The binder covers a surface of the mRNA interferase RelE/StbE from Bacillota made up of an exposed β-strand edge and the helices beside it. It is a 92-residue minibinder that lays its first strand along that edge and its third helix against the helices.

Target sequence: MNSGYKLIYHKEAVKYLSKQETAVQQRIAQGLIGLLSSPPVGDIRPMKGFDGLYRLRVGSNRIIFEINNKEKMIYIRAIGSRGDIYK

Starting binder: DWYEVDISASNLTAENLIKQMKEVVKEREEEISEAIKEYVDELEELQDKIEKHPKIKKILPYLLAFLIFLRAGIFEEELKRKIVEAIKKELQ

At the outset, the binder's strand pairs with target Leu7 and Tyr9, while its third helix reaches from target Val14 to Ile33. All structures and outcomes here come from computer prediction, so real binding may differ. Each step makes one substitution in the current lead, which is initially the starting binder.

Q: Compared with the current lead, does the Asp1Leu version have improved predicted binding?

A: No, predicted binding declines. At the binder's N-terminus, either residue rests against target Lys11 and forms a backbone hydrogen bond with it. The contacts do not explain the decline, though losing a negative charge near lysine may contribute.

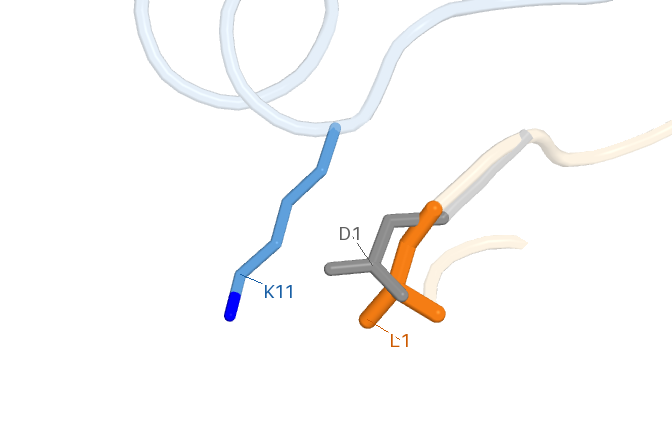
Asp1Leu beside target Lys11, with the old side chain in gray, the new one in orange and the target's residues in blue. Throughout, dashed lines are the polar contacts of just the one model drawn; only those that persist from model to model count as bonds in the text.

Q: Does modelled binding survive Ser8Val intact?

A: No, it is predicted to weaken sharply. Binder Ser8, in the loop after the first strand, sits against target Gly4, whereas valine only grazes Gly4 and Tyr5. Elsewhere, target Val14 loses binder Phe69 and gains binder Tyr3. A branched side chain may fit poorly this close to the target backbone.

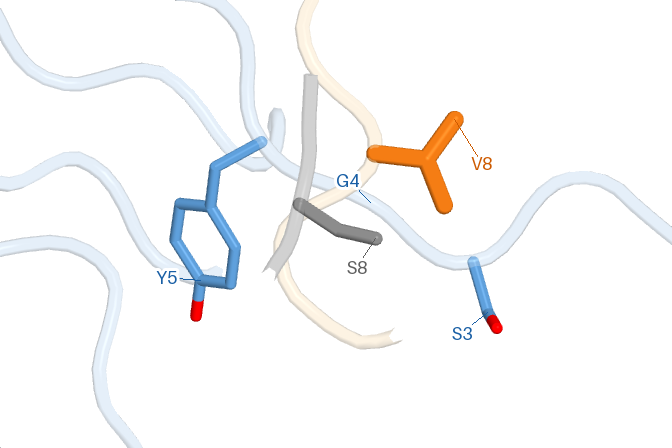
Ser8Val with target Ser3, Gly4 and Tyr5.

Q: Should I expect Ile7Ser to leave binding intact, or change it?

A: Expect a large change for the worse. Ile7, on the binder's first strand, makes a hydrophobic contact with target Leu36. With serine, the binder can no longer be placed reliably, which suggests that a small polar group cannot replace this nonpolar anchor.

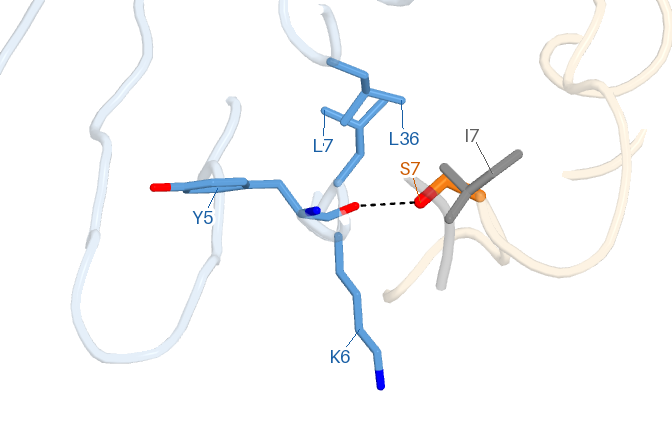
Ile7Ser with target Tyr5, Lys6, Leu7 and Leu36.

Q: Does Ser8Ile make this a weaker binder in the model?

A: Yes, it is predicted to be far weaker. Where the binder's loop serine lies against target Gly4, isoleucine leaves no dependable bound arrangement. Valine and isoleucine are both nonpolar and β-branched, so either property could be the difficulty.

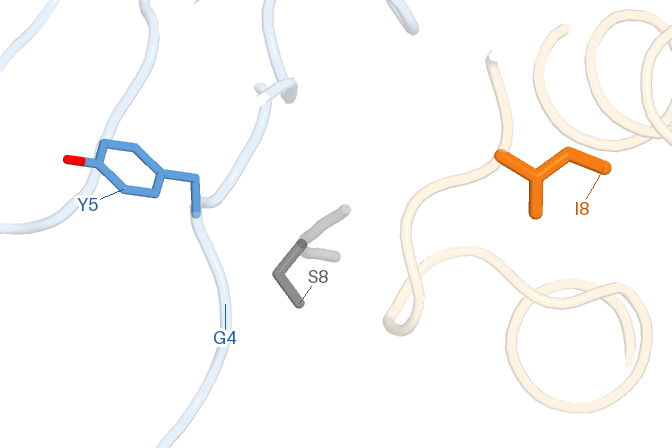
Ser8Ile, with the variant overlaid on the earlier design's pose, near target Gly4 and Tyr5.

Q: Does Tyr62Leu improve computed binding over the current lead?

A: Yes, computed binding improves, and Tyr62Leu is carried forward. On the binder's third helix, tyrosine touches target Thr22 and Gln26 and hydrogen-bonds to the latter. Leucine keeps only the packing against Gln26, while binder Ser8 picks up target Ser3. The hydrogen bond appears dispensable, and the smaller side chain may let the helix settle more comfortably.

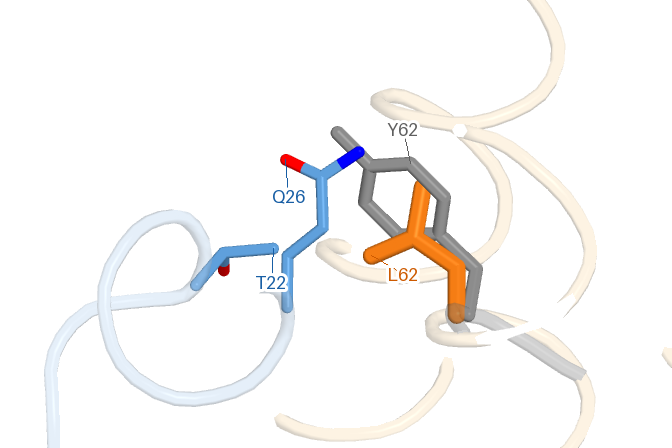
Tyr62Leu with target Thr22 and Gln26.

Q: Does predicted binding come through Asp1Glu intact?

A: Yes, it is predicted to stay about the same, and the current lead keeps Asp1. Glutamate preserves the terminal backbone hydrogen bond to target Lys11 but not the packing, and binder Ser8 loses target Ser3. Set beside the leucine result, this suggests that an acidic residue suits the position.

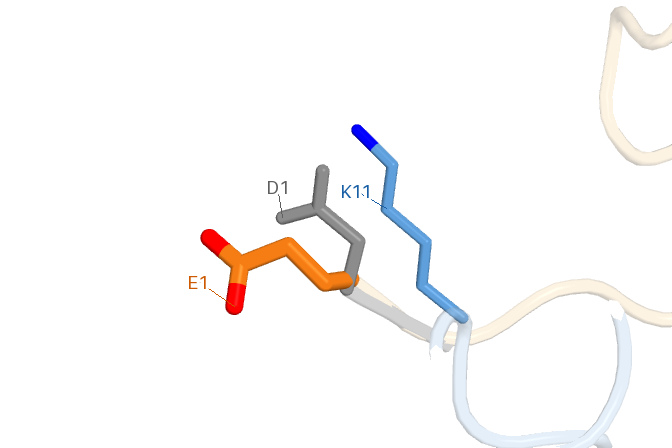
Asp1Glu beside target Lys11.

Q: Is Glu4Leu expected to preserve binding, or alter it?

A: It is expected to preserve it, without displacing the current lead. Glu4, on the binder's strand, lies against target Lys6 and Ile8 and forms a salt bridge with the lysine. Leucine only brushes this stretch, but binder Asp6 now pairs with target Lys6, which may compensate.

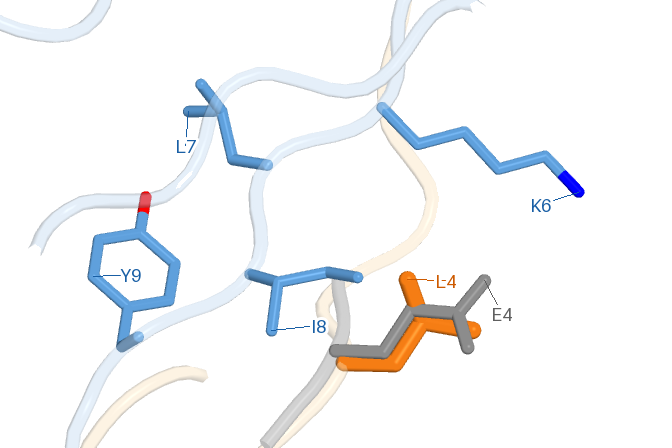
Glu4Leu with target Lys6, Leu7, Ile8 and Tyr9.

Q: Does Pro61Phe weaken the binder's predicted hold on the target?

A: Yes, the predicted hold is weaker. Pro61, in the binder's third helix, nestles among target Gln26, Ala29, Gln30 and Ile33. Phenylalanine meets the same residues, so the cause is not evident from contacts alone. Its large ring may suit this patch less well than compact proline.

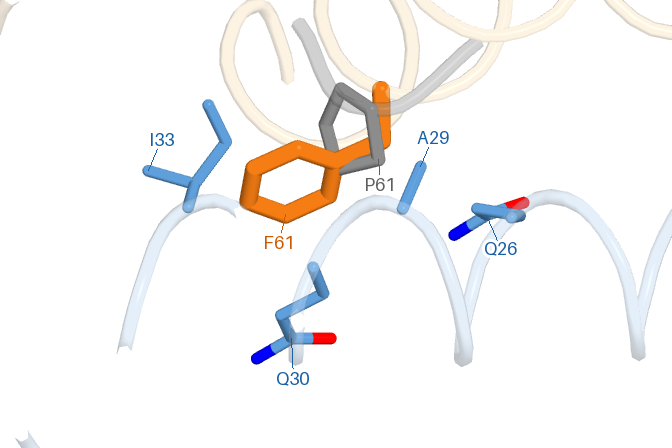
Pro61Phe with target Gln26, Ala29, Gln30 and Ile33.

Q: Against the current lead, does the Leu60Met version bind better in the model?

A: No, modelled binding is on a par, so Leu60 stays. Either side chain on the binder's third helix only skims target Ile33, and the exchange conserves hydrophobic bulk. Binder Leu79 loses its contact with target Ser18 at no apparent cost.

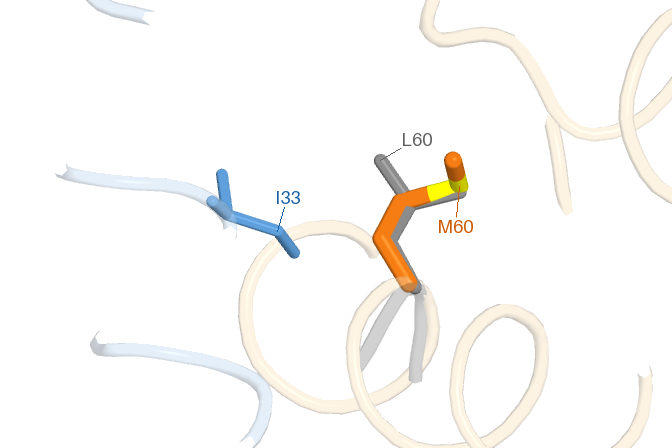
Leu60Met near target Ile33.

Q: Does computed binding survive Tyr3Trp intact?

A: Yes, computed binding holds about level, and Tyr3 is retained. Tryptophan on the binder's strand still leans on target Lys11, although the backbone hydrogen bond to target Tyr9 disappears. Packing also lapses between binder Glu4 and target Lys6, and between binder Ser8 and target Ser3. An aromatic face against the lysine may be enough here.

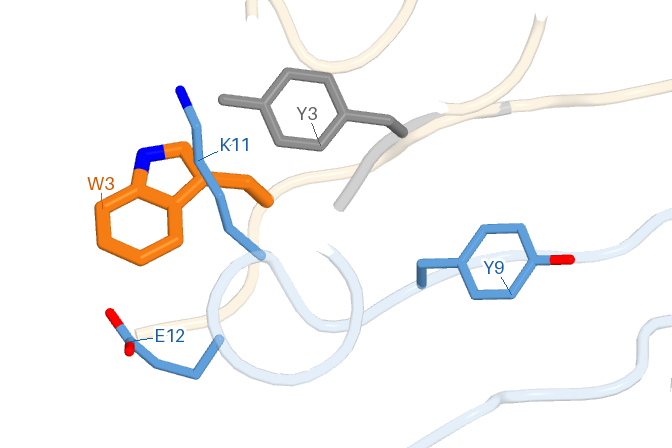
Tyr3Trp, with the old binder overlaid on the new pose, near target Tyr9, Lys11 and Glu12.

Q: Should I expect Glu4Asp to leave binding as it is, or change it?

A: Expect it to stay much as it is, with Glu4 remaining in the current lead. The shorter acid keeps contact with target Ile8 but gives up both packing and salt bridge with target Lys6. As with leucine, this strand position seems not to depend on that ion pair.

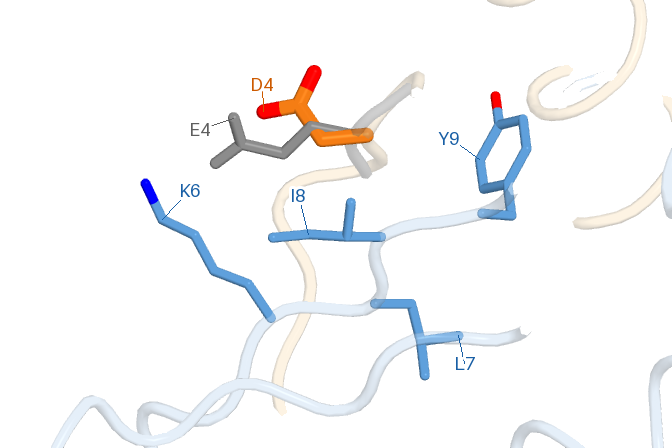
Glu4Asp with target Lys6, Leu7, Ile8 and Tyr9.

Q: Does Leu60Gly make for a weaker predicted binder?

A: Yes, predicted binding is weaker. Binder residue 60 has only marginal contact with target Ile33 before and after. Since methionine is tolerated, a plausible cause lies within the binder, where glycine removes side-chain bulk and may loosen the third helix.

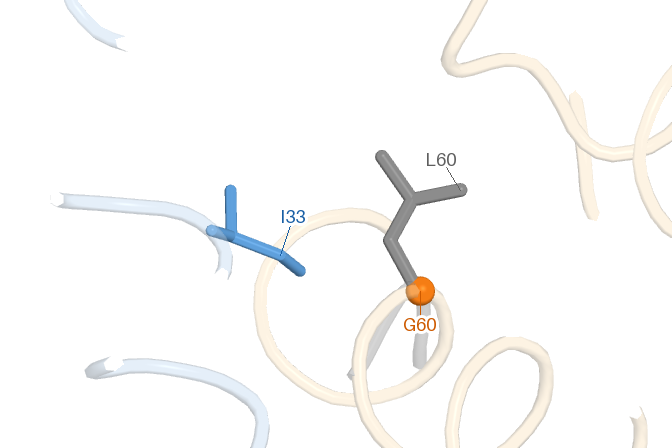
Leu60Gly near target Ile33.

Q: Does the Ile83Ser version improve on the current lead's modelled binding?

A: No, the two are modelled as comparable, and Ile83 stays. This isoleucine on the binder's fourth helix scarcely reaches target Gln25, and serine makes no consistent target contact. There seems to be little interface here to lose.

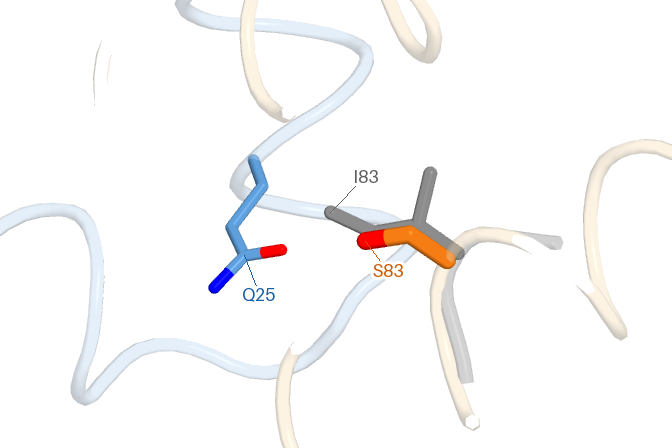
Ile83Ser near target Gln25.

Q: Does predicted binding remain intact with Phe69Val?

A: Yes, the prediction is about the same, and the current lead keeps Phe69. From the binder's third helix, the ring spans target Val14, Leu17, Ser18 and Gln25, while valine retains only Ser18. The contacts do not explain why shrinking such a broad footprint costs so little.

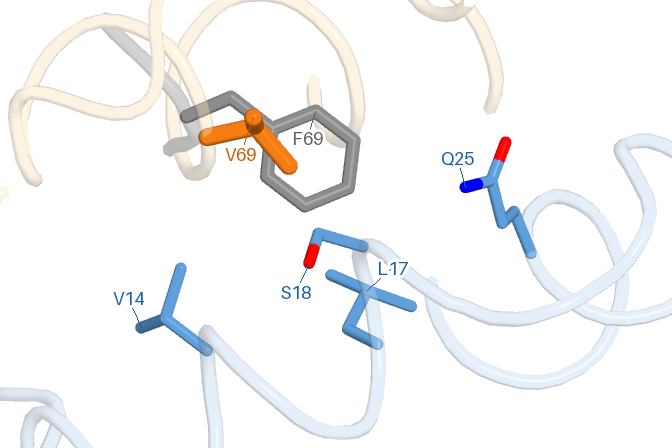
Phe69Val with target Val14, Leu17, Ser18 and Gln25.

Q: Should I expect Ile74Glu to preserve binding, or shift it?

A: Expect a shift for the better, and Ile74Glu joins Tyr62Leu in the current lead. In the loop after the binder's third helix, isoleucine rests on target Val14 and Ser18, whereas glutamate hardly meets Val14. Elsewhere, binder Ile7 gains packing and a backbone hydrogen bond with target Tyr5, and binder Ile68 trades target Val14 for Leu7. Binder Trp2 and Ser8 lose target Tyr75 and Ser3, respectively. The gain may reflect the longer strand pairing, or a negative charge near target Lys15, although no salt bridge appears there.

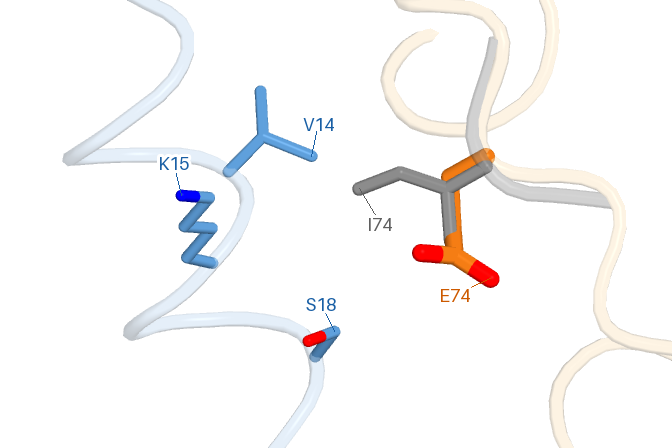
Ile74Glu with target Val14, Lys15 and Ser18.

Q: Does Lys57Pro weaken computed binding?

A: No, computed binding is essentially unchanged, and Lys57 is kept. Both residues make only glancing contact with target Gln30. Proline often disrupts helices, but may be tolerated this early in the binder's third helix.

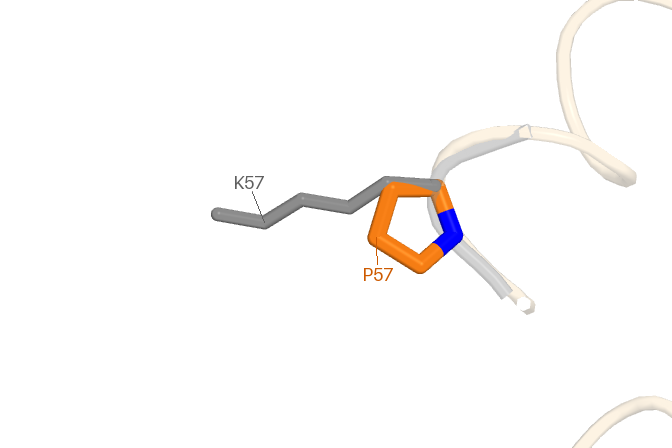
Lys57Pro, with no target residue close enough to be drawn.

Q: Compared with the current lead, does Pro61Leu give improved predicted binding?

A: No, predicted binding declines steeply. Proline on the binder's third helix fits against target Gln26, Ala29, Gln30 and Ile33, but the leucine variant has no trustworthy placement from which to read contacts. Together with phenylalanine, it suggests a need for proline's small size or its particular backbone geometry.

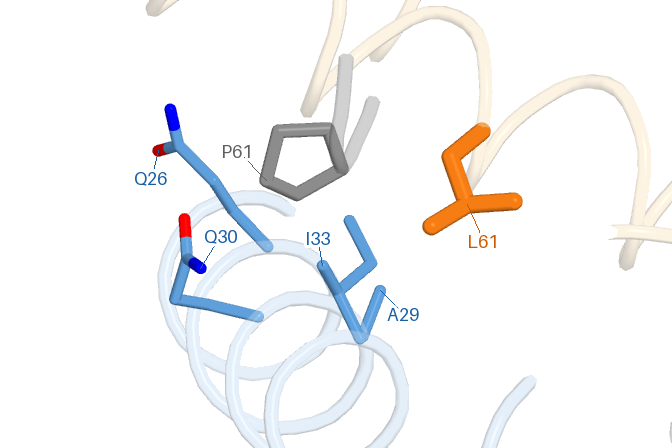
Pro61Leu, with the variant overlaid on the earlier design's pose, near target Gln26, Ala29, Gln30 and Ile33.

Q: Does modelled binding survive Ala9Asp intact?

A: Yes, modelled binding is about level, so Ala9 stays. This binder loop residue lightly touches target Leu36, and aspartate adds only a similarly faint contact with target Ser37. Binder Ile7 stops packing against target Tyr5. The position seems peripheral enough to accept a charge.

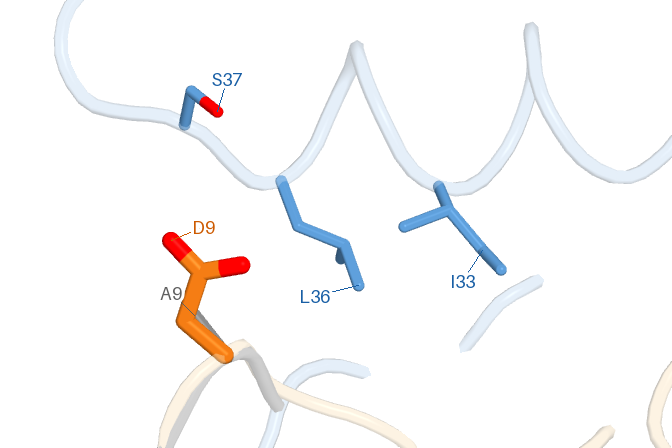
Ala9Asp with target Ile33, Leu36 and Ser37.

The best design overall is Tyr62Leu/Ile74Glu. It is predicted to bind far better than the starting binder, with a confidently modelled interface.

Final binder: DWYEVDISASNLTAENLIKQMKEVVKEREEEISEAIKEYVDELEELQDKIEKHPKIKKILPLLLAFLIFLRAGEFEEELKRKIVEAIKKELQ

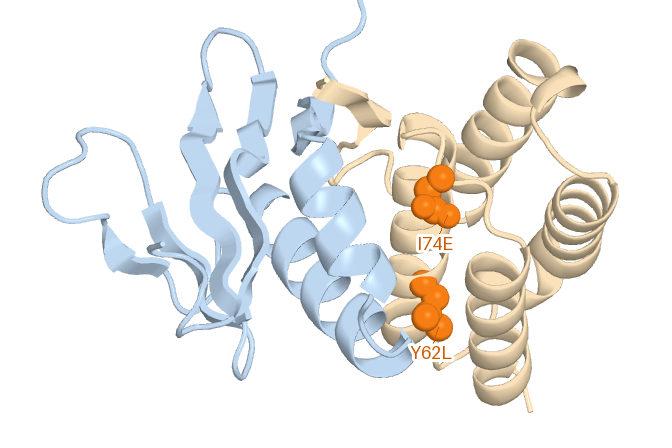
The whole final complex, with the target in pale blue, the binder in pale orange and the Tyr62Leu/Ile74Glu side chains as orange spheres.

For this target, the predictions favor a binder strand that pairs along the exposed edge, with backbone hydrogen bonds from binder Asp1, Tyr3, Val5 and Ile7 to target Lys11, Tyr9, Leu7 and Tyr5, respectively. Along that stretch of the binder they favor an acid at position 1, hydrophobic isoleucine at 7 against target Leu36, and a small serine at 8 beside target Gly4. Position 3 accepts either aromatic residue tried, and position 4 can do without its salt bridge. Binder Trp2 covers target Ile8, Tyr9, His10 and Arg77, though no substitution tests its importance.

On the binder's helical side, the predictions favor proline at 61 against the target helix around Ala29, leucine over tyrosine at 62 beside target Gln26, and glutamate over isoleucine in the loop at 74. Binder Leu64 and Ile68 supply further, untested hydrophobic contacts, while position 69 accepts phenylalanine or valine. The binder changes to avoid, by these predictions, are leucine at 1, serine at 7, β-branched hydrophobic residues at 8, glycine in place of leucine or methionine at 60, and bulky replacements for Pro61.